The starting design is a 121-residue nanobody set against a DinB-like domain-containing protein from Anaerolineae.

Target: MATSKRAEDYIYRLAVDQRVIRRQLDGLQESDLFLQPQPRGNCANWVLGHIVQSRQDILRSLGLDVFWTEEEEAIYKFGSEPITSQDCPHLPLERLLNDMVRSEEMIVTRLQSITDDELDVLDDEETSLGKTINFQIWHEGYHTGQFEVLRQLSGVNDKVI

Starting nanobody: QVQLVESGGGLVQAGGSLRLSCAASGFTSRITWTYWYRQAPGKEREWVAAINRSGAITRYADSVKGRFTISRDNAKNTVYLQMNSLKPEDTAVYYCNVSVKGPFYRYDYYWGQGTQVTVSA

A model of the two together, with the target as the first chain:
Amino acid sequence: MATSKRAEDYIYRLAVDQRVIRRQLDGLQESDLFLQPQPRGNCANWVLGHIVQSRQDILRSLGLDVFWTEEEEAIYKFGSEPITSQDCPHLPLERLLNDMVRSEEMIVTRLQSITDDELDVLDDEETSLGKTINFQIWHEGYHTGQFEVLRQLSGVNDKVI
Amino acid sequence: QVQLVESGGGLVQAGGSLRLSCAASGFTSRITWTYWYRQAPGKEREWVAAINRSGAITRYADSVKGRFTISRDNAKNTVYLQMNSLKPEDTAVYYCNVSVKGPFYRYDYYWGQGTQVTVSA
Repeated sequence: MATSKRAEDYIYRLAVDQRVIRRQLDGLQESDLFLQPQPRGNCANWVLGHIVQSRQDILRSLGLDVFWTEEEEAIYKFGSEPITSQDCPHLPLERLLNDMVRSEEMIVTRLQSITDDELDVLDDEETSLGKTINFQIWHEGYHTGQFEVLRQLSGVNDKVI
Repeated sequence: QVQLVESGGGLVQAGGSLRLSCAASGFTSRITWTYWYRQAPGKEREWVAAINRSGAITRYADSVKGRFTISRDNAKNTVYLQMNSLKPEDTAVYYCNVSVKGPFYRYDYYWGQGTQVTVSA
């Protein structure tokens, strides 16, 4: 039972993203995840990994323990090297999907008890924790939207959303 | 570009107390959370306590609640871990870690080198 309506909204948006991600990736082969849009762009493995890495940042903003290693985060954080093939360092799909679920459980557990007063505490000199989380949730939505085009690169011709 | 120096570790008998310090330097204005972790020989590193930048929010692992207190002195850019009623299972290297807010609400983290705490029976 969430004590904050803002937190309820964050929980809802994470759940929608996760449902969309699962549908967009359903039926793809591991090799499909490394197809890149042209003239530039990141493959689906990177985009999913970046979402899970960004959830490590949500865990940090909430004062929670992160569970990716520094090496795992380095693969997917902002400014990381492109993943252009399966020969590049990466995590397998099953691992990324499992870690997405694990991060959701941890984030939701905290958000169910977080209060509006806690969300109003400054996370830096100018920005509240609530505003920080709101941006982080928007950022996930931005990347979740990329999967439709990335799915199409594999030649799959179906409607999943 | 945050440097962390832990101090205050040592050997203490069970039931005793120690106070660990984590002094931060560099770009400390963007630190959002400071954490203590510990790692015993042969075990995975585990989270112990956390405090946010204002000190308004503290969190503790169940294994240390009521015995450990995290606090901060922002004038000194230092976070403390007061450890009371120490038990042999508290023996570990204790690490300070900070979350630093970067552009676009992203976080970097920095670790200290750790300080050894040994609790003898």

Numbering runs sequentially along each chain, with no antibody scheme. The nanobody's CDR3 lies across the target helices bearing Arg60, Glu70 and Phe135. CDR1 meets the target's backbone at Arg60 and Ser61, framework residues reach its Asp65 and Glu70, and all three CDRs touch the acidic loop around its Asp123.

All structures and outcomes here are computed, not measured. Each variant is built on and compared with the working design, the best so far. Mutated residues are the nanobody's, and their partners are the target's unless noted.

## Ile31→Thr/Phe104→Gly

Q: Ile31 in CDR1 makes no steady contact, while Phe104 in CDR3 rests on Phe135. What happens when both shrink?

A: Predicted affinity rises, and this becomes the working design. Thr31 grazes Asp123 and Asp124, and Gly104 only brushes Phe135. The nanobody's Ser29 gains a backbone hydrogen bond with Glu125, while its Tyr37 loses Asp65. Glycine may let CDR3 settle more comfortably, though this pair cannot apportion credit.

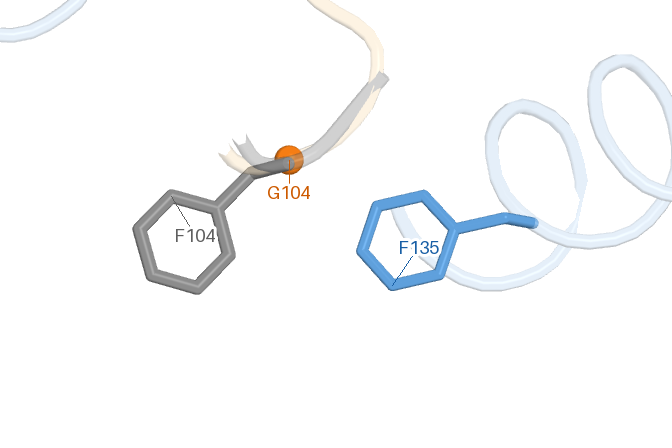
Phe104→Gly beside Phe135, with the old side chain gray, the new one orange and target residues blue. The close-ups each come from a single predicted structure, whose polar contacts are dashed; the text counts only contacts that most of the models share.

## Thr32→Lys/Arg106→Phe

Q: Thr32 sits against Asp123 and Asp124, and Arg106 against Phe78. How do a lysine and an aromatic ring fare there?

A: The variant ranks far worse, with no reliable binding pose. Lysine near acids and a ring near a ring sound plausible, but either might be hard to accommodate.

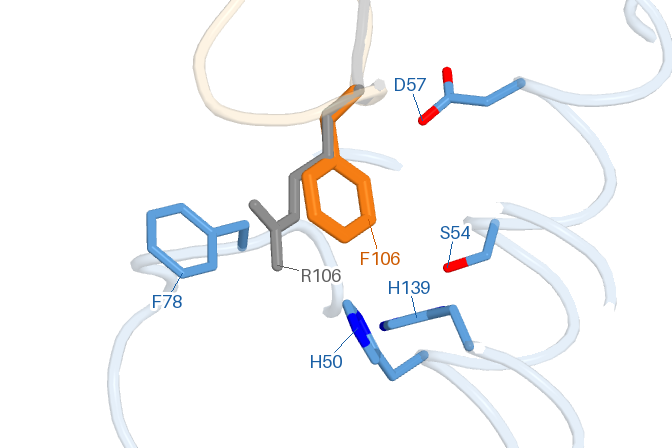
Arg106→Phe with the target's His50, Asp57, Phe78 and His139.

## Lys101→Ala/Tyr109→Asn

Q: Lys101 forms salt bridges with Asp123 and Asp124 and hydrogen-bonds to Thr132. Tyr109 lies on Arg60 and Glu70 and hydrogen-bonds to Glu73. What does shortening both do?

A: The modelled interaction gets much weaker, and the nanobody cannot be placed with confidence. Losing the positive charge beside the acidic loop is a likely contributor, though the tyrosine goes too.

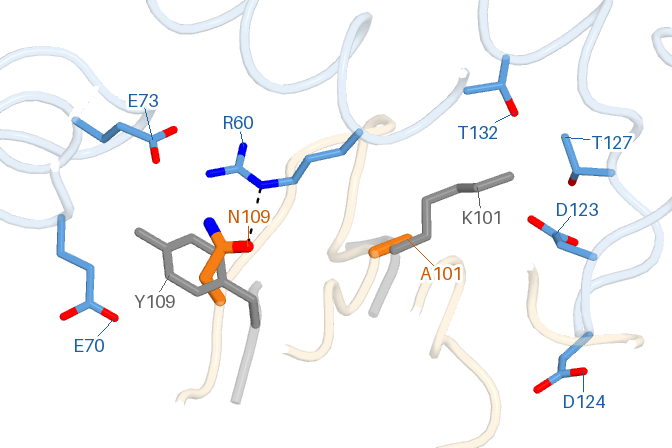
Lys101→Ala/Tyr109→Asn with the target's Arg60, Glu70, Glu73, Asp123, Asp124 and Thr132.

## Tyr105→Glu/Tyr109→Val

Q: Tyr105 contacts Thr127, Thr132 and Phe135, and its backbone bonds to Gln136. What if it turns acidic while Tyr109, over Arg60 and Glu70, becomes valine?

A: Predicted affinity falls sharply, leaving the pose uncertain. Two broad rings disappear and a negative charge arrives near an already acidic surface; either could be costly.

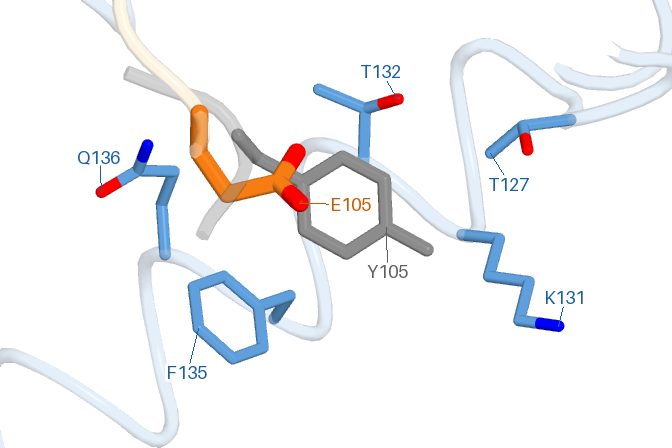
Tyr105→Glu with the target's Thr127, Thr132, Phe135 and Gln136.

## Tyr107→Phe

Q: Tyr107 lies against Asp57, Arg60 and Ser61 and hydrogen-bonds to Ser61 and Asp123. Does its hydroxyl matter?

A: Removing it is expected to hurt. Phe107 keeps the packing and makes a backbone bond to Asp57, but the bonds to Ser61 and Asp123 vanish, probably explaining the drop.

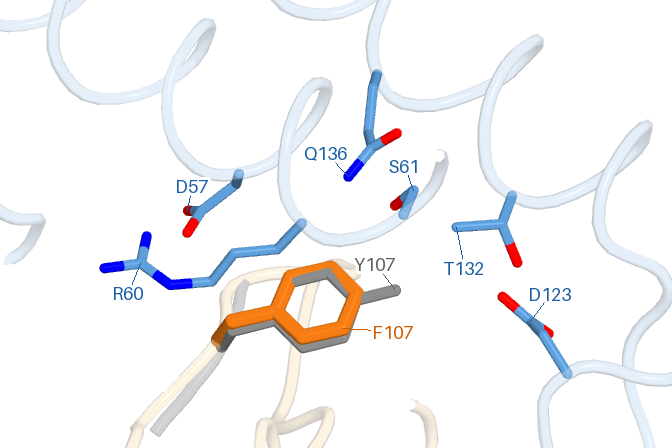
Tyr107→Phe with the target's Asp57, Arg60, Ser61 and Asp123.

## Ser99→Val/Tyr109→His

Q: Ser99 just reaches Arg60, which Tyr109 covers while bonding to Glu73. How do valine and histidine suit this spot?

A: This pair ranks far worse and yields no trustworthy pose. Histidine may fit poorly where tyrosine lay, but neither mutation is tested alone.

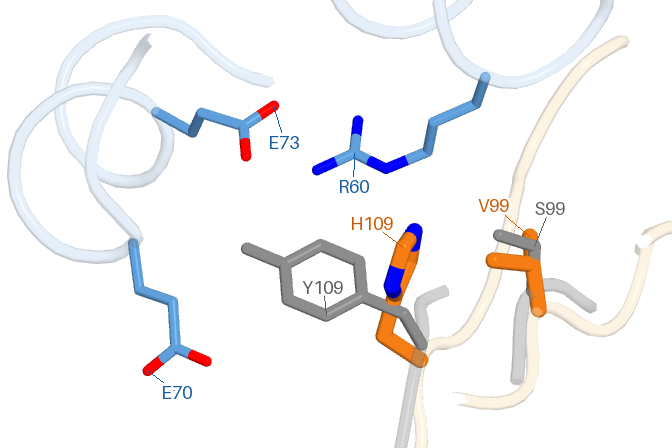
Ser99→Val/Tyr109→His laid onto the earlier pose, with the target's Arg60, Glu70 and Glu73.

## Arg53→Ala

Q: Arg53 in CDR2 leans on Asp124 and Glu125, forming a salt bridge with the latter. What happens with alanine?

A: Predicted affinity is lower. Ala53 makes no lasting contact, and the nanobody's Ser29 loses its backbone bond to Glu125. Arginine's reach and charge appear to steady this part of the interface.

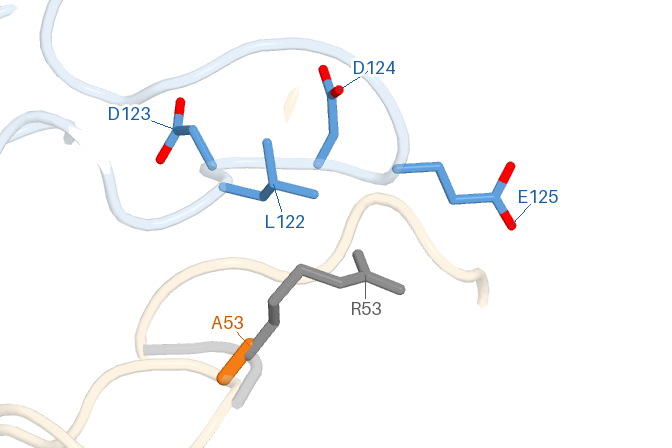
Arg53→Ala with the target's Asp123, Asp124 and Glu125.

## Ser54→Asn/Tyr109→Phe

Q: Ser54 skims Val121, and Tyr109 touches Arg60, Glu70 and Glu73. What comes of enlarging the first and taking the hydroxyl off the second?

A: The modelled interaction gets weaker. Asn54 still only skims Val121, while Phe109 keeps Arg60 and loses both glutamates. The nanobody's Ser29 also leaves Glu125, although its Asp108 gains a salt bridge with Lys77. The cause remains ambiguous.

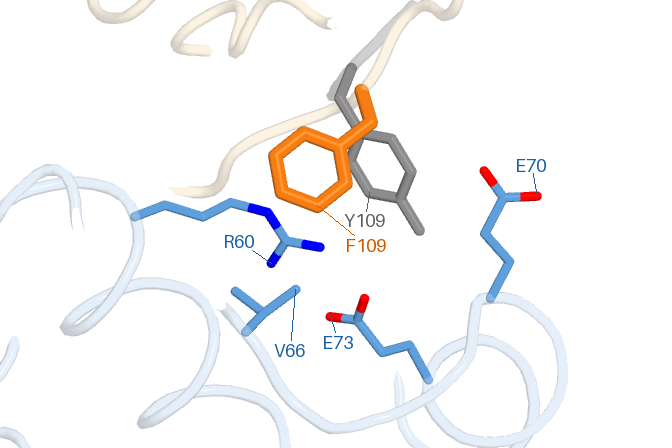
Tyr109→Phe with the target's Arg60, Glu70 and Glu73.

## Gly104→Phe

Q: Gly104 hardly meets Phe135. What does restoring the original ring do?

A: The variant ranks worse, even though Phe104 packs on Phe135 again. This isolates a preference for glycine over phenylalanine. The contacts don't explain it; the ring's bulk may constrain the loop.

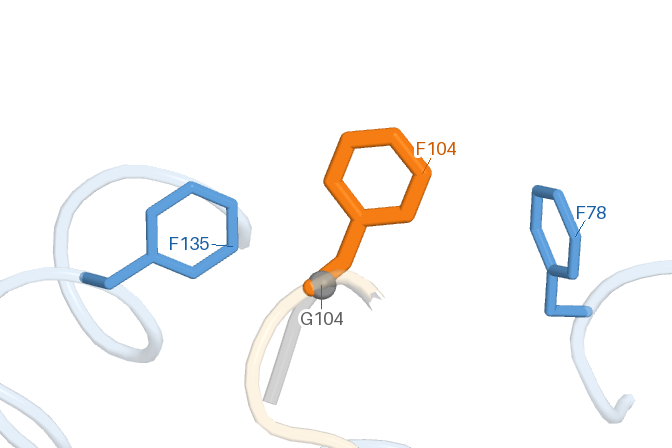
Gly104→Phe with the target's Phe78 and Phe135.

## Gly104→Asn/Tyr109→Gln

Q: What if amides replace Gly104, at the edge of Phe135, and Tyr109, beside Arg60, Glu70 and Glu73?

A: Predicted affinity is about unchanged, so the working design stays. Asn104 rests on Phe135, and Gln109 keeps only Arg60. Unless the mutations offset each other, neither the glycine nor the tyrosine's bond to Glu73 is essential.

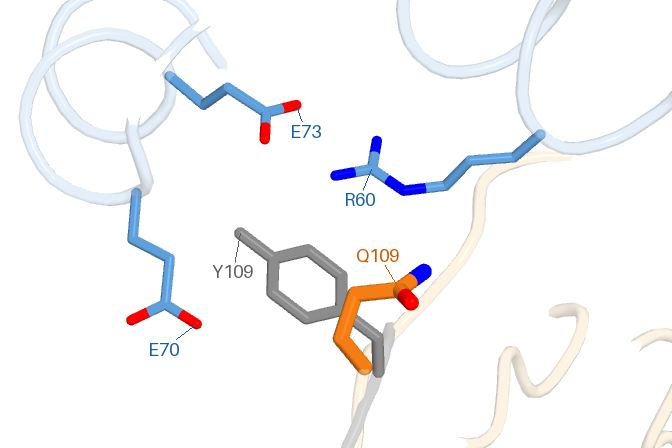
Tyr109→Gln with the target's Arg60, Glu70 and Glu73.

## Arg53→Leu

Q: Can leucine stand in for Arg53, which contacts Asp124 and pairs with Glu125?

A: The swap is expected to hurt. Like alanine, leucine finds no steady partner, and the nanobody's Ser29 again loses its bond to Glu125. Hydrophobic bulk seems a poor substitute for a long, positive side chain here.

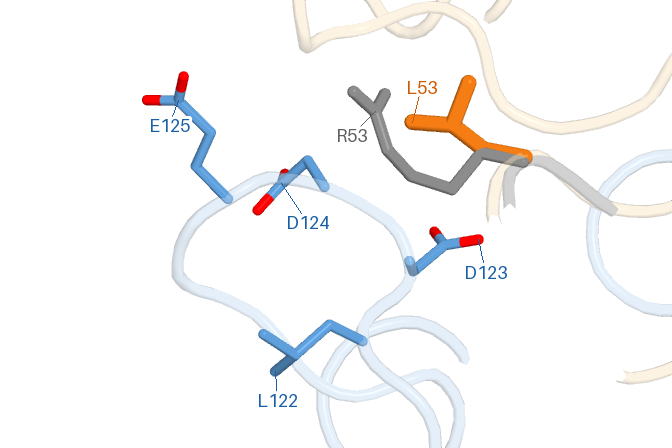
Arg53→Leu with the target's Asp123, Asp124 and Glu125.

## Asn52→Leu

Q: Asn52 in CDR2 makes only glancing contact with Val121. What does leucine do here?

A: The modelled interaction gets stronger, making this the working design. Leu52 packs against Asp123. Elsewhere on the nanobody, Ala56 meets Val121, Arg30 forms a salt bridge with Asp124 and Tyr37 regains Asp65, while some packing near Ser61, Gly63 and Asp124 is lost. Leucine probably fills the space beside the acidic loop better.

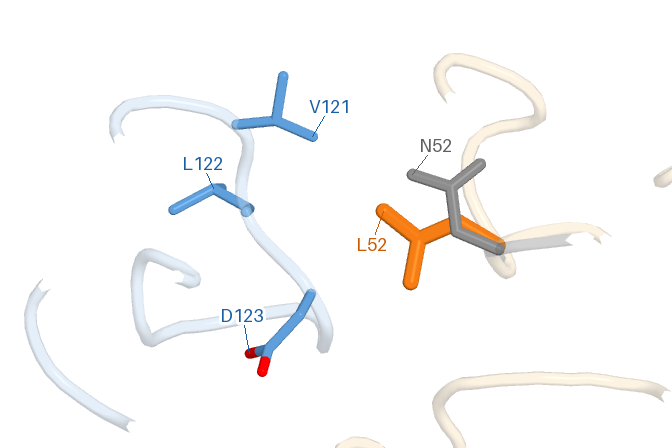
Asn52→Leu with the target's Val121, Leu122 and Asp123.

## Trp33→Val/Arg53→His

Q: Trp33 hydrogen-bonds to the backbone of Arg60 and Ser61 and covers Leu62 and Gly63. Arg53 pairs with Glu125. What happens when both get smaller?

A: Predicted affinity falls, and the nanobody adopts a different pose. Val33 now touches Asp123, and His53 barely reaches Asp124. Valine cannot donate tryptophan's side-chain hydrogen bond, which may explain the shift, though losing Arg53 is costly even alone.

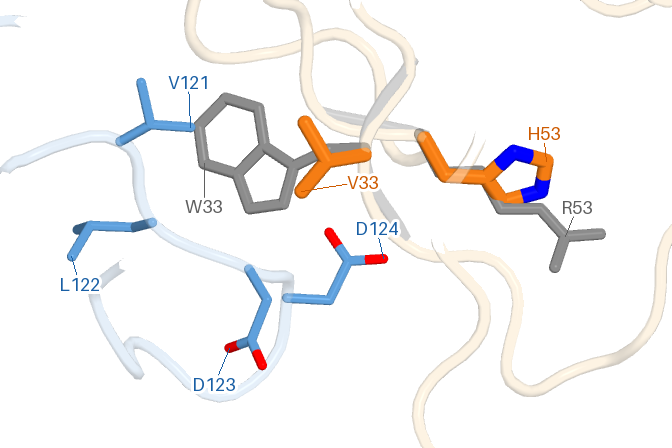
Trp33→Val/Arg53→His, with the old binder laid onto the new pose near the target's Val121, Asp123 and Asp124.

## Tyr107→Phe with Leu52 present

Q: Tyr107 still lies against Asp57, Arg60 and Ser61, but now hydrogen-bonds only to Ser61. What does phenylalanine do in this setting?

A: The variant ranks about the same and is not kept. Phe107 preserves the packing without the hydrogen bond. The hydroxyl may matter less now because it was no longer bonding to Asp123.

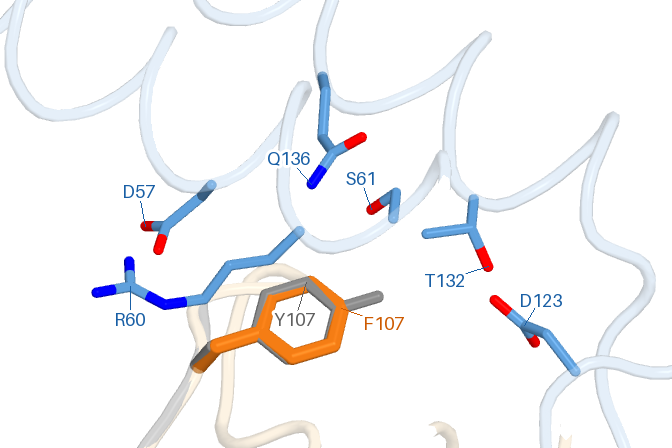
Tyr107→Phe with the target's Asp57, Arg60, Ser61 and Asp123.

## Ser99→Val/Arg106→Ser

Q: Ser99 lightly touches Arg60, and Arg106 rests on Phe78. How do valine and serine fare together?

A: Predicted affinity is higher, and both mutations join the working design. Val99 packs on Arg60, while Ser106 only grazes Asp57 and Phe78. The nanobody's Tyr35 gains a bond to the backbone of Leu64, though its Arg30 and Tyr105 lose their bonds to Asp124 and Gln136. Valine may fit the hydrocarbon stem of Arg60 and serine may ease crowding, but neither can be credited alone.

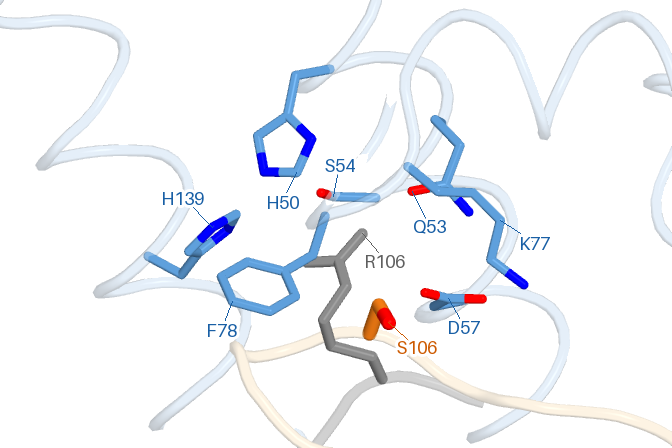
Arg106→Ser with the target's Asp57, Phe78 and His139.

## What this target wants

The best design carries Ile31→Thr/Asn52→Leu/Ser99→Val/Phe104→Gly/Arg106→Ser. It ranks far better than the start, with a confidently predicted interface.

Final nanobody: QVQLVESGGGLVQAGGSLRLSCAASGFTSRTTWTYWYRQAPGKEREWVAAILRSGAITRYADSVKGRFTISRDNAKNTVYLQMNSLKPEDTAVYYCNVVVKGPGYSYDYYWGQGTQVTVSA

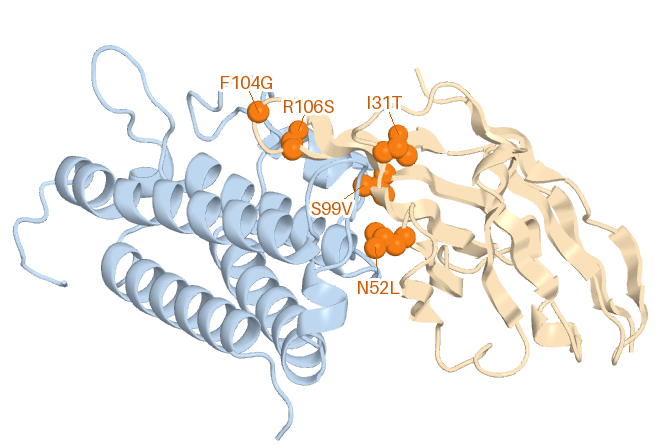
The final complex, with the target pale blue, the nanobody pale orange and side chains that differ from the start as orange spheres.

The predictions favor long, positive side chains facing the target's acidic loop: Arg53 for Glu125 and, on less direct evidence, Lys101 for Asp123 and Asp124. Leucine at nanobody position 52 adds useful packing beside them.

Around the target's Arg60, the favored design uses Val99 and the rings of Tyr107 and Tyr109, while Trp33 and Tyr35 bond to exposed target backbone. Tyr105 covers the target's Phe135, and framework Tyr37, Trp47 and Trp111 hold its Asp65 and Glu70. The value of the nanobody's Tyr107 hydroxyl depends on context, and glutamine at 109 is tolerated alongside Asn104.

Small residues suit nanobody positions 104 and 106, the latter judged only together with Val99. The predictions argue against phenylalanine at 104, short or nonpolar replacements for Arg53, and stripping several well-connected side chains at once.